# Designing a nanobody against a NUDIX hydrolase

The target is a NUDIX hydrolase from Gammaproteobacteria.

Target sequence: MKNLSMAVVVKQGKVLVQNRYRRGKGMVFEFPGGSVDSGESGEQAAIRELWEETGLNGLKVLGNHTAKNSYGGEISSYGGEISYVV

Starting nanobody, numbered sequentially: QVQLVESGGGLVQAGGSLRLSCAASGYTDSIFITGWFRQAPGKEREGVAAMLIRFGIALYADSVKGRFTISRDKGKNTVYLQMDSLKPEDTATYYCAAAVLIGFRELELHWGQGTQVTVSS

Co-folded model of the target and the binder:
Amino acid sequence: MKNLSMAVVVKQGKVLVQNRYRRGKGMVFEFPGGSVDSGESGEQAAIRELWEETGLNGLKVLGNHTAKNSYGGEISSYGGEISYVV
Amino acid sequence: QVQLVESGGGLVQAGGSLRLSCAASGYTDSIFITGWFRQAPGKEREGVAAMLIRFGIALYADSVKGRFTISRDKGKNTVYLQMDSLKPEDTATYYCAAAVLIGFRELELHWGQGTQVTVSS
């Protein structure tokens, strides 16, 4: 069972996405995110992954959505705005 | 796959209004962001309005803010762009777009074929 979480960050009318190379697919656009670690919530994971991948913090979560993944776990998304940057 | 069909374009006098519609079909449960882009002759395609469907958050380009409103029909897979106080510089082909979430966090972009909006002075 593997829980996944991602951050959907809106700032100044734009949505933050990453352009990343994926083997077998080429360049793709992705939200920041990753696996939920032991002892953390999906929201905490989204905030941690956002910081780890982009250096942004201060996410004010305005909404969330959860779905099942094909491995018996959940995929969650946490949408919001950045109140403080660096 | 996701298919997008725009309608509602046409010729309108400056100061007038139009309402564009975008009907989505196919695997629509995976649509995460939907929105409108436009392209005028000799210019690059630009974003006009977008909606993060699951969060109900609407985004607008500065040039249309306060004049255009994006909305959706909760019972249908249809997104609207209400365009008020139209100006000749709004003349363009308007494209509906959808970002589909595939797998965990990857976005795949789908486009409609466009609908022409012409604003005469």

All structures and outcomes here are computed predictions, plausible but never measured.

## CDR contacts around target Phe31

Problem: True or false: the F32M, E106R design is predicted to outperform the starting binder.

Solution: True, by a wide margin, and it becomes the parent for further mutations. In CDR1, Phe32 touches target Met6, Val8 and Phe31, while methionine keeps only Phe31. In CDR3, Glu106 forms a salt bridge with target Lys25 but sits near the acidic Glu30. Arginine sacrifices that bridge and lies against Glu30, so relieved repulsion there may contribute.

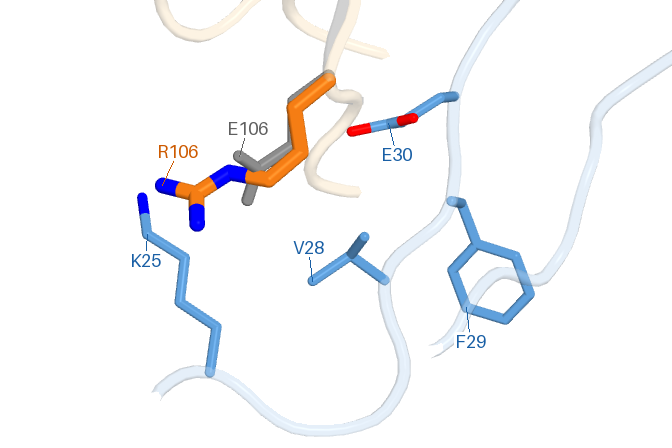
E106R near target Lys25 and Glu30, with the old side chain gray, the new one orange and target residues blue. The close-ups each come from a single predicted structure, whose polar contacts are dashed; the discussion ignores those that don't recur across predictions.

Problem: Is the CDR3 pair A99H, L107V a gain or a loss for predicted binding, in your view?

Solution: Seemingly a gain, and both mutations carry forward. His99 reaches target Val15, where alanine has no steady contact. Val107 keeps leucine's backbone hydrogen bond to target Phe29 and its Phe31 contact, trading Val17 for packing on Phe29 and Glu30. Valine's preference for extended backbones may suit this pairing.

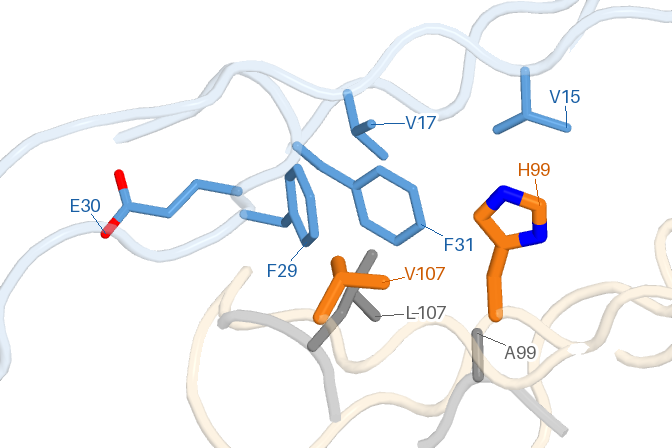
L107V and A99H with target Val15, Val17, Phe29 and Phe31.

Problem: Is F55Y, F104Y, R105Q a neutral change as far as modelled binding goes?

Solution: Yes, about neutral, so the parent stays. In CDR2, Tyr55 loses target Val8 but hydrogen-bonds to Ser77. In CDR3, Tyr104 stays against target Leu4, Ser5 and Ile75 and adds hydrogen bonds to the Ser5 and Gly34 backbones. Gln105 loses arginine's salt bridges to target Glu30 and Glu53 but still bonds to the Phe31 backbone. Gains and losses may cancel.

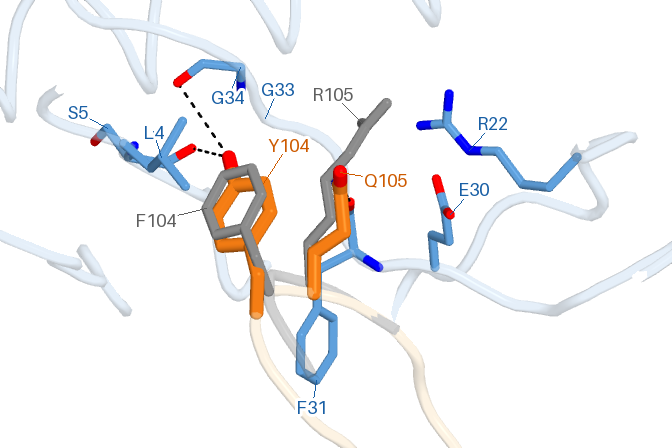
R105Q and F104Y with target Ser5, Glu30, Phe31 and Gly34.

Problem: Indicate whether L59P, L101P, F104L raises, lowers or preserves predicted binding.

Solution: It lowers it sharply. Pro59 in CDR2 retains target Val10 and Glu81, but Pro101 in CDR3 loses leucine's hold on Met6 and Phe31. Leu104 leaves phenylalanine's site by target Leu4 and Ile75 for Tyr71, and binder Arg105 loses its Glu53 bridge. CDR3 appears to be dislodged.

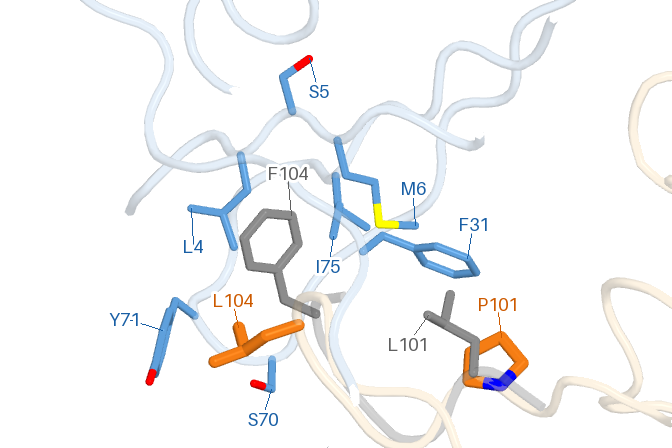
F104L and L101P with target Leu4, Met6, Phe31 and Tyr71.

Problem: True or false: the R106Q, V107L design is expected to bind better than the parent.

Solution: False, it would underperform. In this parent, Arg106 forms a salt bridge with target Glu30, which glutamine exchanges for a hydrogen bond to Lys25. Leu107 regains target Val17 but loses Glu30. Both mutations partly undo earlier changes, and either could be responsible.

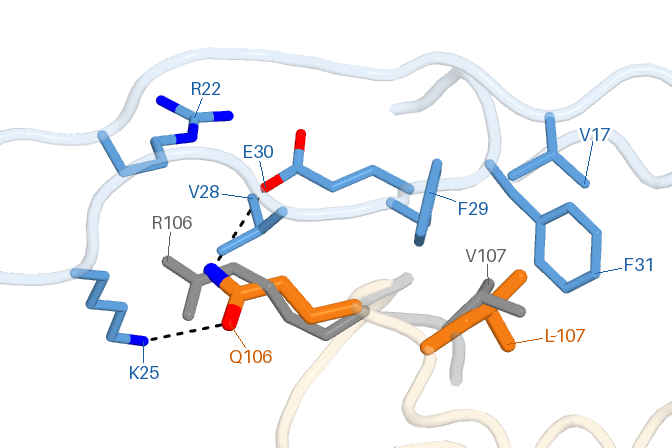
R106Q and V107L with target Val17, Lys25 and Glu30.

## CDR2 and the target's Leu4 patch

Problem: Would you call L52Q, F104W a gain or a loss for modelled binding?

Solution: Seemingly a loss. In CDR2, Gln52 keeps leucine's contacts with target Val10 and Gly79 and adds hydrogen bonds to the Val8 and Gly80 backbones. Trp104 touches the same residues as phenylalanine. Neither explains the decline, though binder Arg106 also loses its bridge to target Glu30.

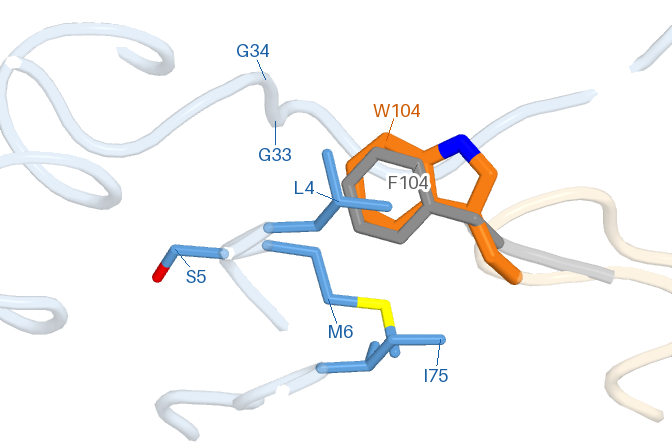
F104W with target Leu4, Ser5, Gly34 and Ile75.

Problem: Is R54S, F104M neutral for predicted binding?

Solution: No, it is strongly detrimental. Ser54 in CDR2 still touches target His65, as arginine does. Met104 keeps target Leu4 but leaves Ser5, Gly33, Gly34 and Ile75 for Asn69 and Tyr71, and binder Arg105 again loses Glu53. A flat ring probably rests against these glycines better than a flexible chain.

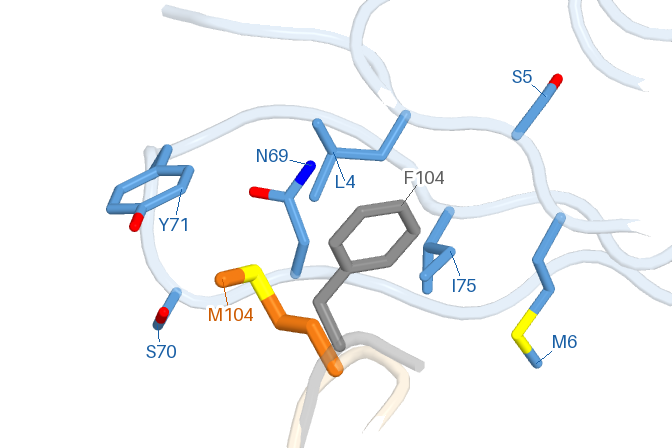
F104M with target Leu4, Asn69, Tyr71 and Ile75.

Problem: Does M32Q, I33V, F55W raise, lower or preserve expected binding?

Solution: It raises it, making this design the parent. In CDR1, Gln32 settles on target Phe31, which methionine now only grazes, while Val33 keeps Val15 and releases Val8 and Phe31. Trp55 touches fewer residues than phenylalanine but still covers target Gly63, Asn64 and Gly79, adding a hydrogen bond to the Asn64 backbone. A broad ring with a donor may suit this glycine-rich surface, although its contribution is not isolated.

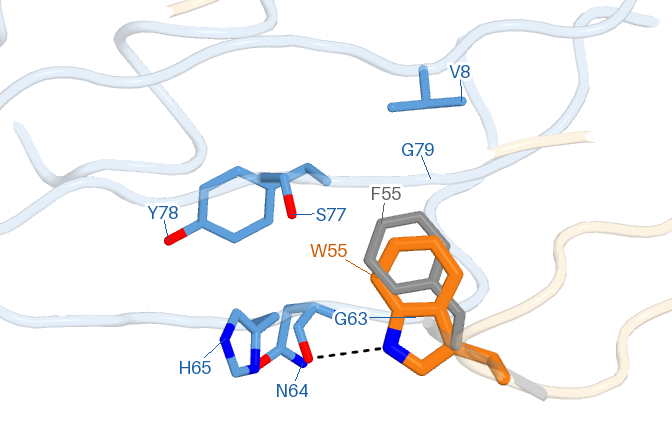
F55W with target Gly63, Asn64 and Gly79.

Problem: True or false: the L52Y, F104Y design would beat the parent in modelled binding.

Solution: False, the two would roughly tie, and the parent stays. Leu52 touches only target Gly79, whereas tyrosine also reaches Val8, Val10 and Gly80 and forms hydrogen bonds to the backbone. Tyr104 again bonds to target Ser5 and Gly34. Burying a hydroxyl costs it its bonds to water, which may offset the new ones.

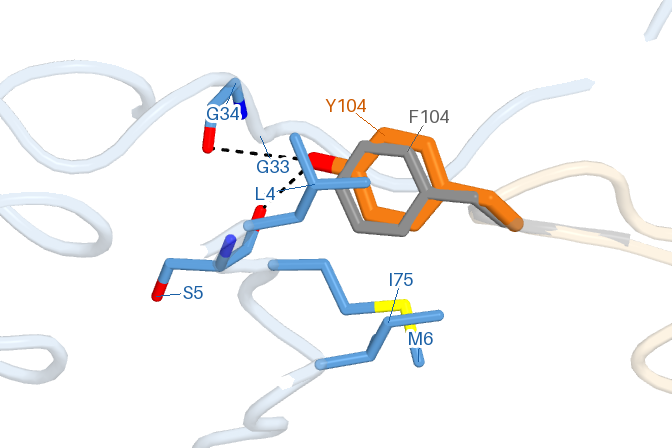
F104Y with target Leu4, Ser5, Met6 and Gly34.

## CDR3 along target Phe29 to Gly34, with CDR2 nearby

Problem: In your view, is V33I, H99I, V107L a predicted gain or loss for binding?

Solution: Seemingly a large loss. Ile33 holds target Val15 as valine does, but Ile99 loses histidine's contact there. Leu107 keeps valine's contacts and adds target Val17, while the binder's framework Phe37 parts from Lys14. Losing His99 may matter, and leucine at 107 again accompanies a decline.

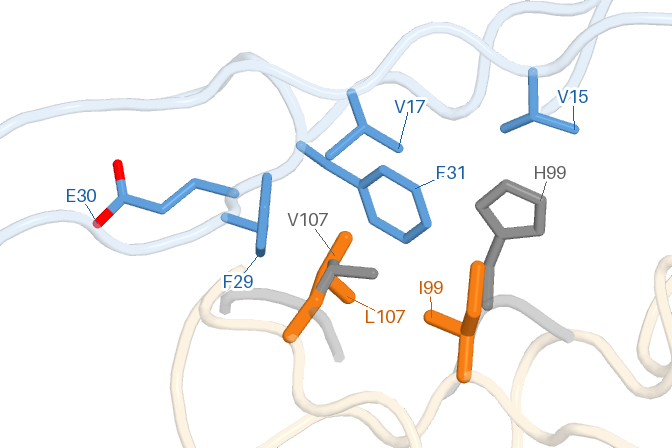
V107L and H99I with target Val15, Val17 and Phe29.

Problem: Is L101A, F104W, R105T a neutral change for computed binding?

Solution: No, it is very detrimental. Ala101 loses target Met6 and Phe31, probably for lack of reach. Trp104 keeps target Leu4 and Ile75 but shifts toward Tyr71. Thr105 retains the backbone pairing with target Phe31 and loses the salt bridges. With all three altered, the cause is hard to assign.

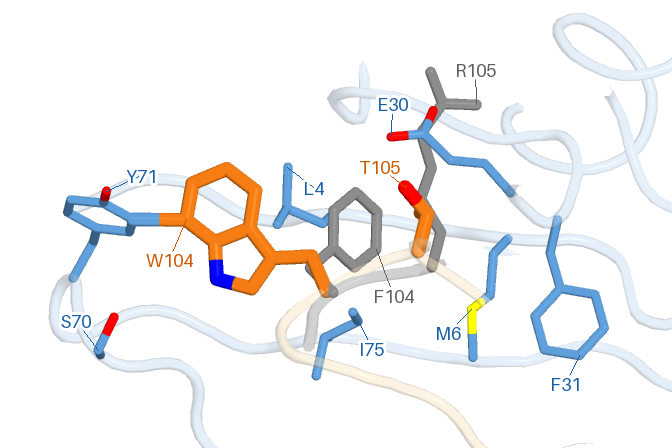
R105T and F104W with target Leu4, Glu30, Phe31 and Tyr71.

Problem: Indicate whether L52P, I57V, L101V raises, lowers or preserves modelled binding.

Solution: It lowers it greatly. In CDR2, Pro52 loses target Gly79, and Val57 only brushes Leu62, against which isoleucine rests. Val101 keeps target Phe31 but misses Met6. Shorter side chains seem to leave gaps, and proline may also distort the loop.

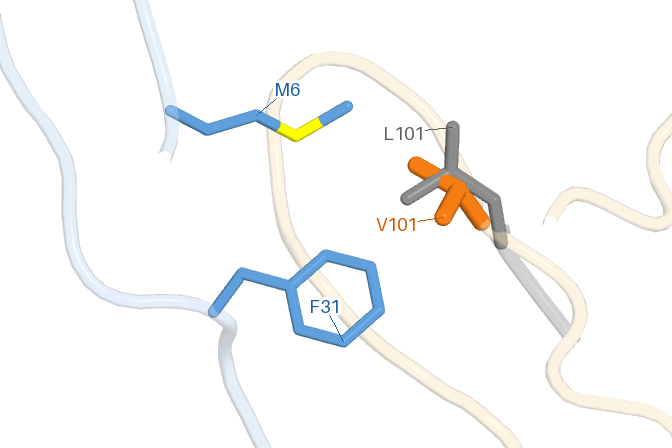
L101V with target Met6 and Phe31.

Problem: True or false: the L59R, R105M design is predicted to outperform the parent.

Solution: False, it would fall far behind. Arg59 gains a salt bridge with target Glu81 but loses leucine's Leu62 contact. Met105 still lies along target Met6, Glu30 and Gly33, yet its side chain forms neither salt bridges nor hydrogen bonds. Length alone is probably insufficient at this polar site.

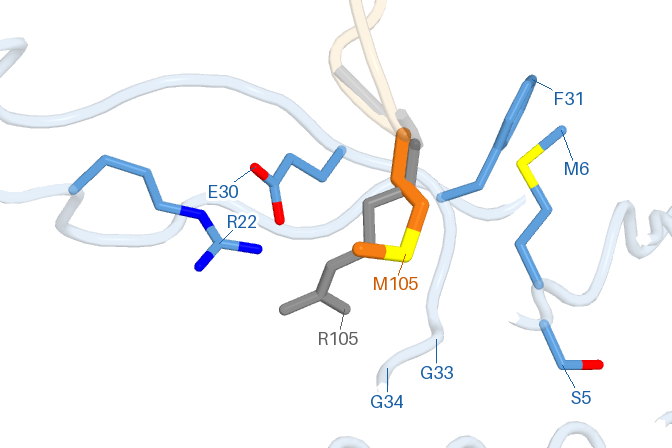
R105M with target Met6, Glu30, Phe31 and Gly33.

Problem: Would you judge I57Y, V107W a gain or a loss for expected binding?

Solution: Seemingly a severe loss. In the parent, Ile57 rests on target Leu62 and Val107 lies along Phe29 to Phe31. With the larger rings, the binder cannot be placed reliably, so its contacts are unknown. Crowding is only a guess.

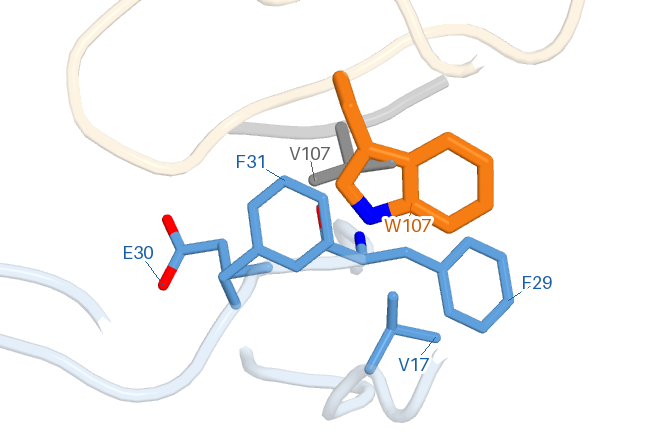
V107W with target Val17, Phe29, Glu30 and Phe31.

Problem: Is I57P, F104R neutral as far as predicted binding goes?

Solution: No, it is highly detrimental. Pro57 keeps target Leu62, but nearby binder Arg54 and Trp55 lose their hydrogen bonds to His65 and Asn64. Arg104 keeps target Leu4 but abandons Ser5, Met6, Gly34 and Ile75 for Tyr71. A charged chain seems a poor match for this largely nonpolar patch.

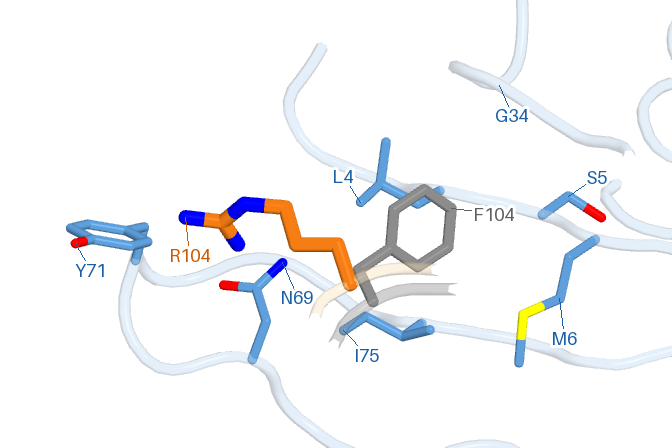
F104R with target Leu4, Met6, Tyr71 and Ile75.

Problem: Does L59F, R105S raise, lower or preserve computed binding?

Solution: It lowers it steeply. Phe59 keeps leucine's contacts with target Val10, Leu62 and Glu81 and adds Gly80. Ser105 retains only the backbone pairing with target Phe31, which makes it the likelier cause. Among the replacements for Arg105, only glutamine, both long and polar, appears in a design that keeps pace.

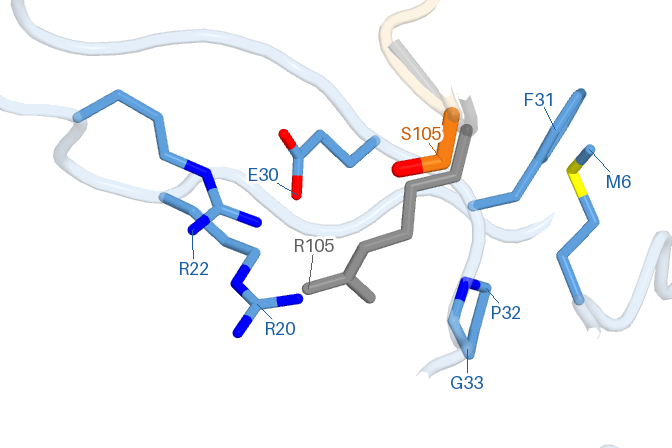
R105S with target Met6, Glu30, Phe31 and Gly33.

Problem: True or false: the L52W, L59H, V107I design would surpass the parent in predicted binding.

Solution: False, it would underperform. Trp52 spreads from target Gly79 onto Val8, Val10, Leu62 and Gly80, bonding to the Val8 backbone. His59 loses target Leu62 but hydrogen-bonds to Gln12 and Glu81. Ile107 trades target Glu30 for Val17. The richer contacts do not account for the decline.

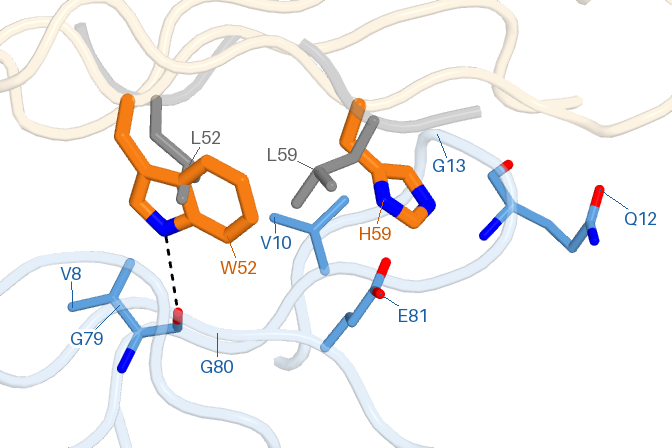
L59H and L52W with target Val8, Val10, Gln12 and Glu81.

## The whole interface

The best design carries F32Q, I33V, F55W, A99H, E106R and L107V. It is predicted to bind far better than the starting nanobody, and its interface is modelled with confidence.

Final sequence: QVQLVESGGGLVQAGGSLRLSCAASGYTDSIQVTGWFRQAPGKEREGVAAMLIRWGIALYADSVKGRFTISRDKGKNTVYLQMDSLKPEDTATYYCAAHVLIGFRRVELHWGQGTQVTVSS

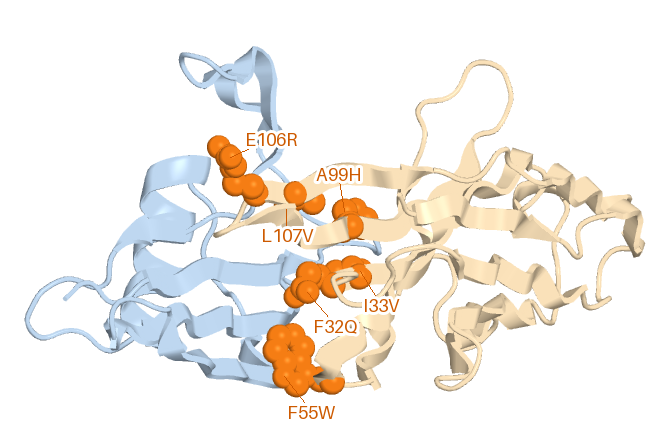
The final complex, with the target pale blue, the binder pale orange and side chains that differ from the start as orange spheres.

Because the mutations come in groups, single-position preferences are inferences. The predictions favor a CDR3 whose backbone pairs with target Phe31 and Phe29 through binder positions 105 and 107. Position 105 suits a long polar side chain, such as arginine reaching target Glu30 and Glu53, and 107 suits compact valine. Position 104 wants phenylalanine or tyrosine against target Leu4, Ser5 and Ile75. Leu101 covers target Met6 and Phe31, His99 meets Val15, and arginine is favored at 106, near Lys25 and Glu30.

In CDR2, the predictions favor tryptophan at 55 over target Gly63, Asn64 and Gly79, with aliphatic Ile57 and Leu59 against Leu62. In CDR1, Gln32 and Val33 meet target Phe31 and Val15.

They disfavor nonaromatic residues or tryptophan at 104, shorter side chains at 101, short or nonpolar ones at 105, anything bulkier than valine at 107, and prolines in these loops. Extra contacts at 52 and 59 come with no predicted gain.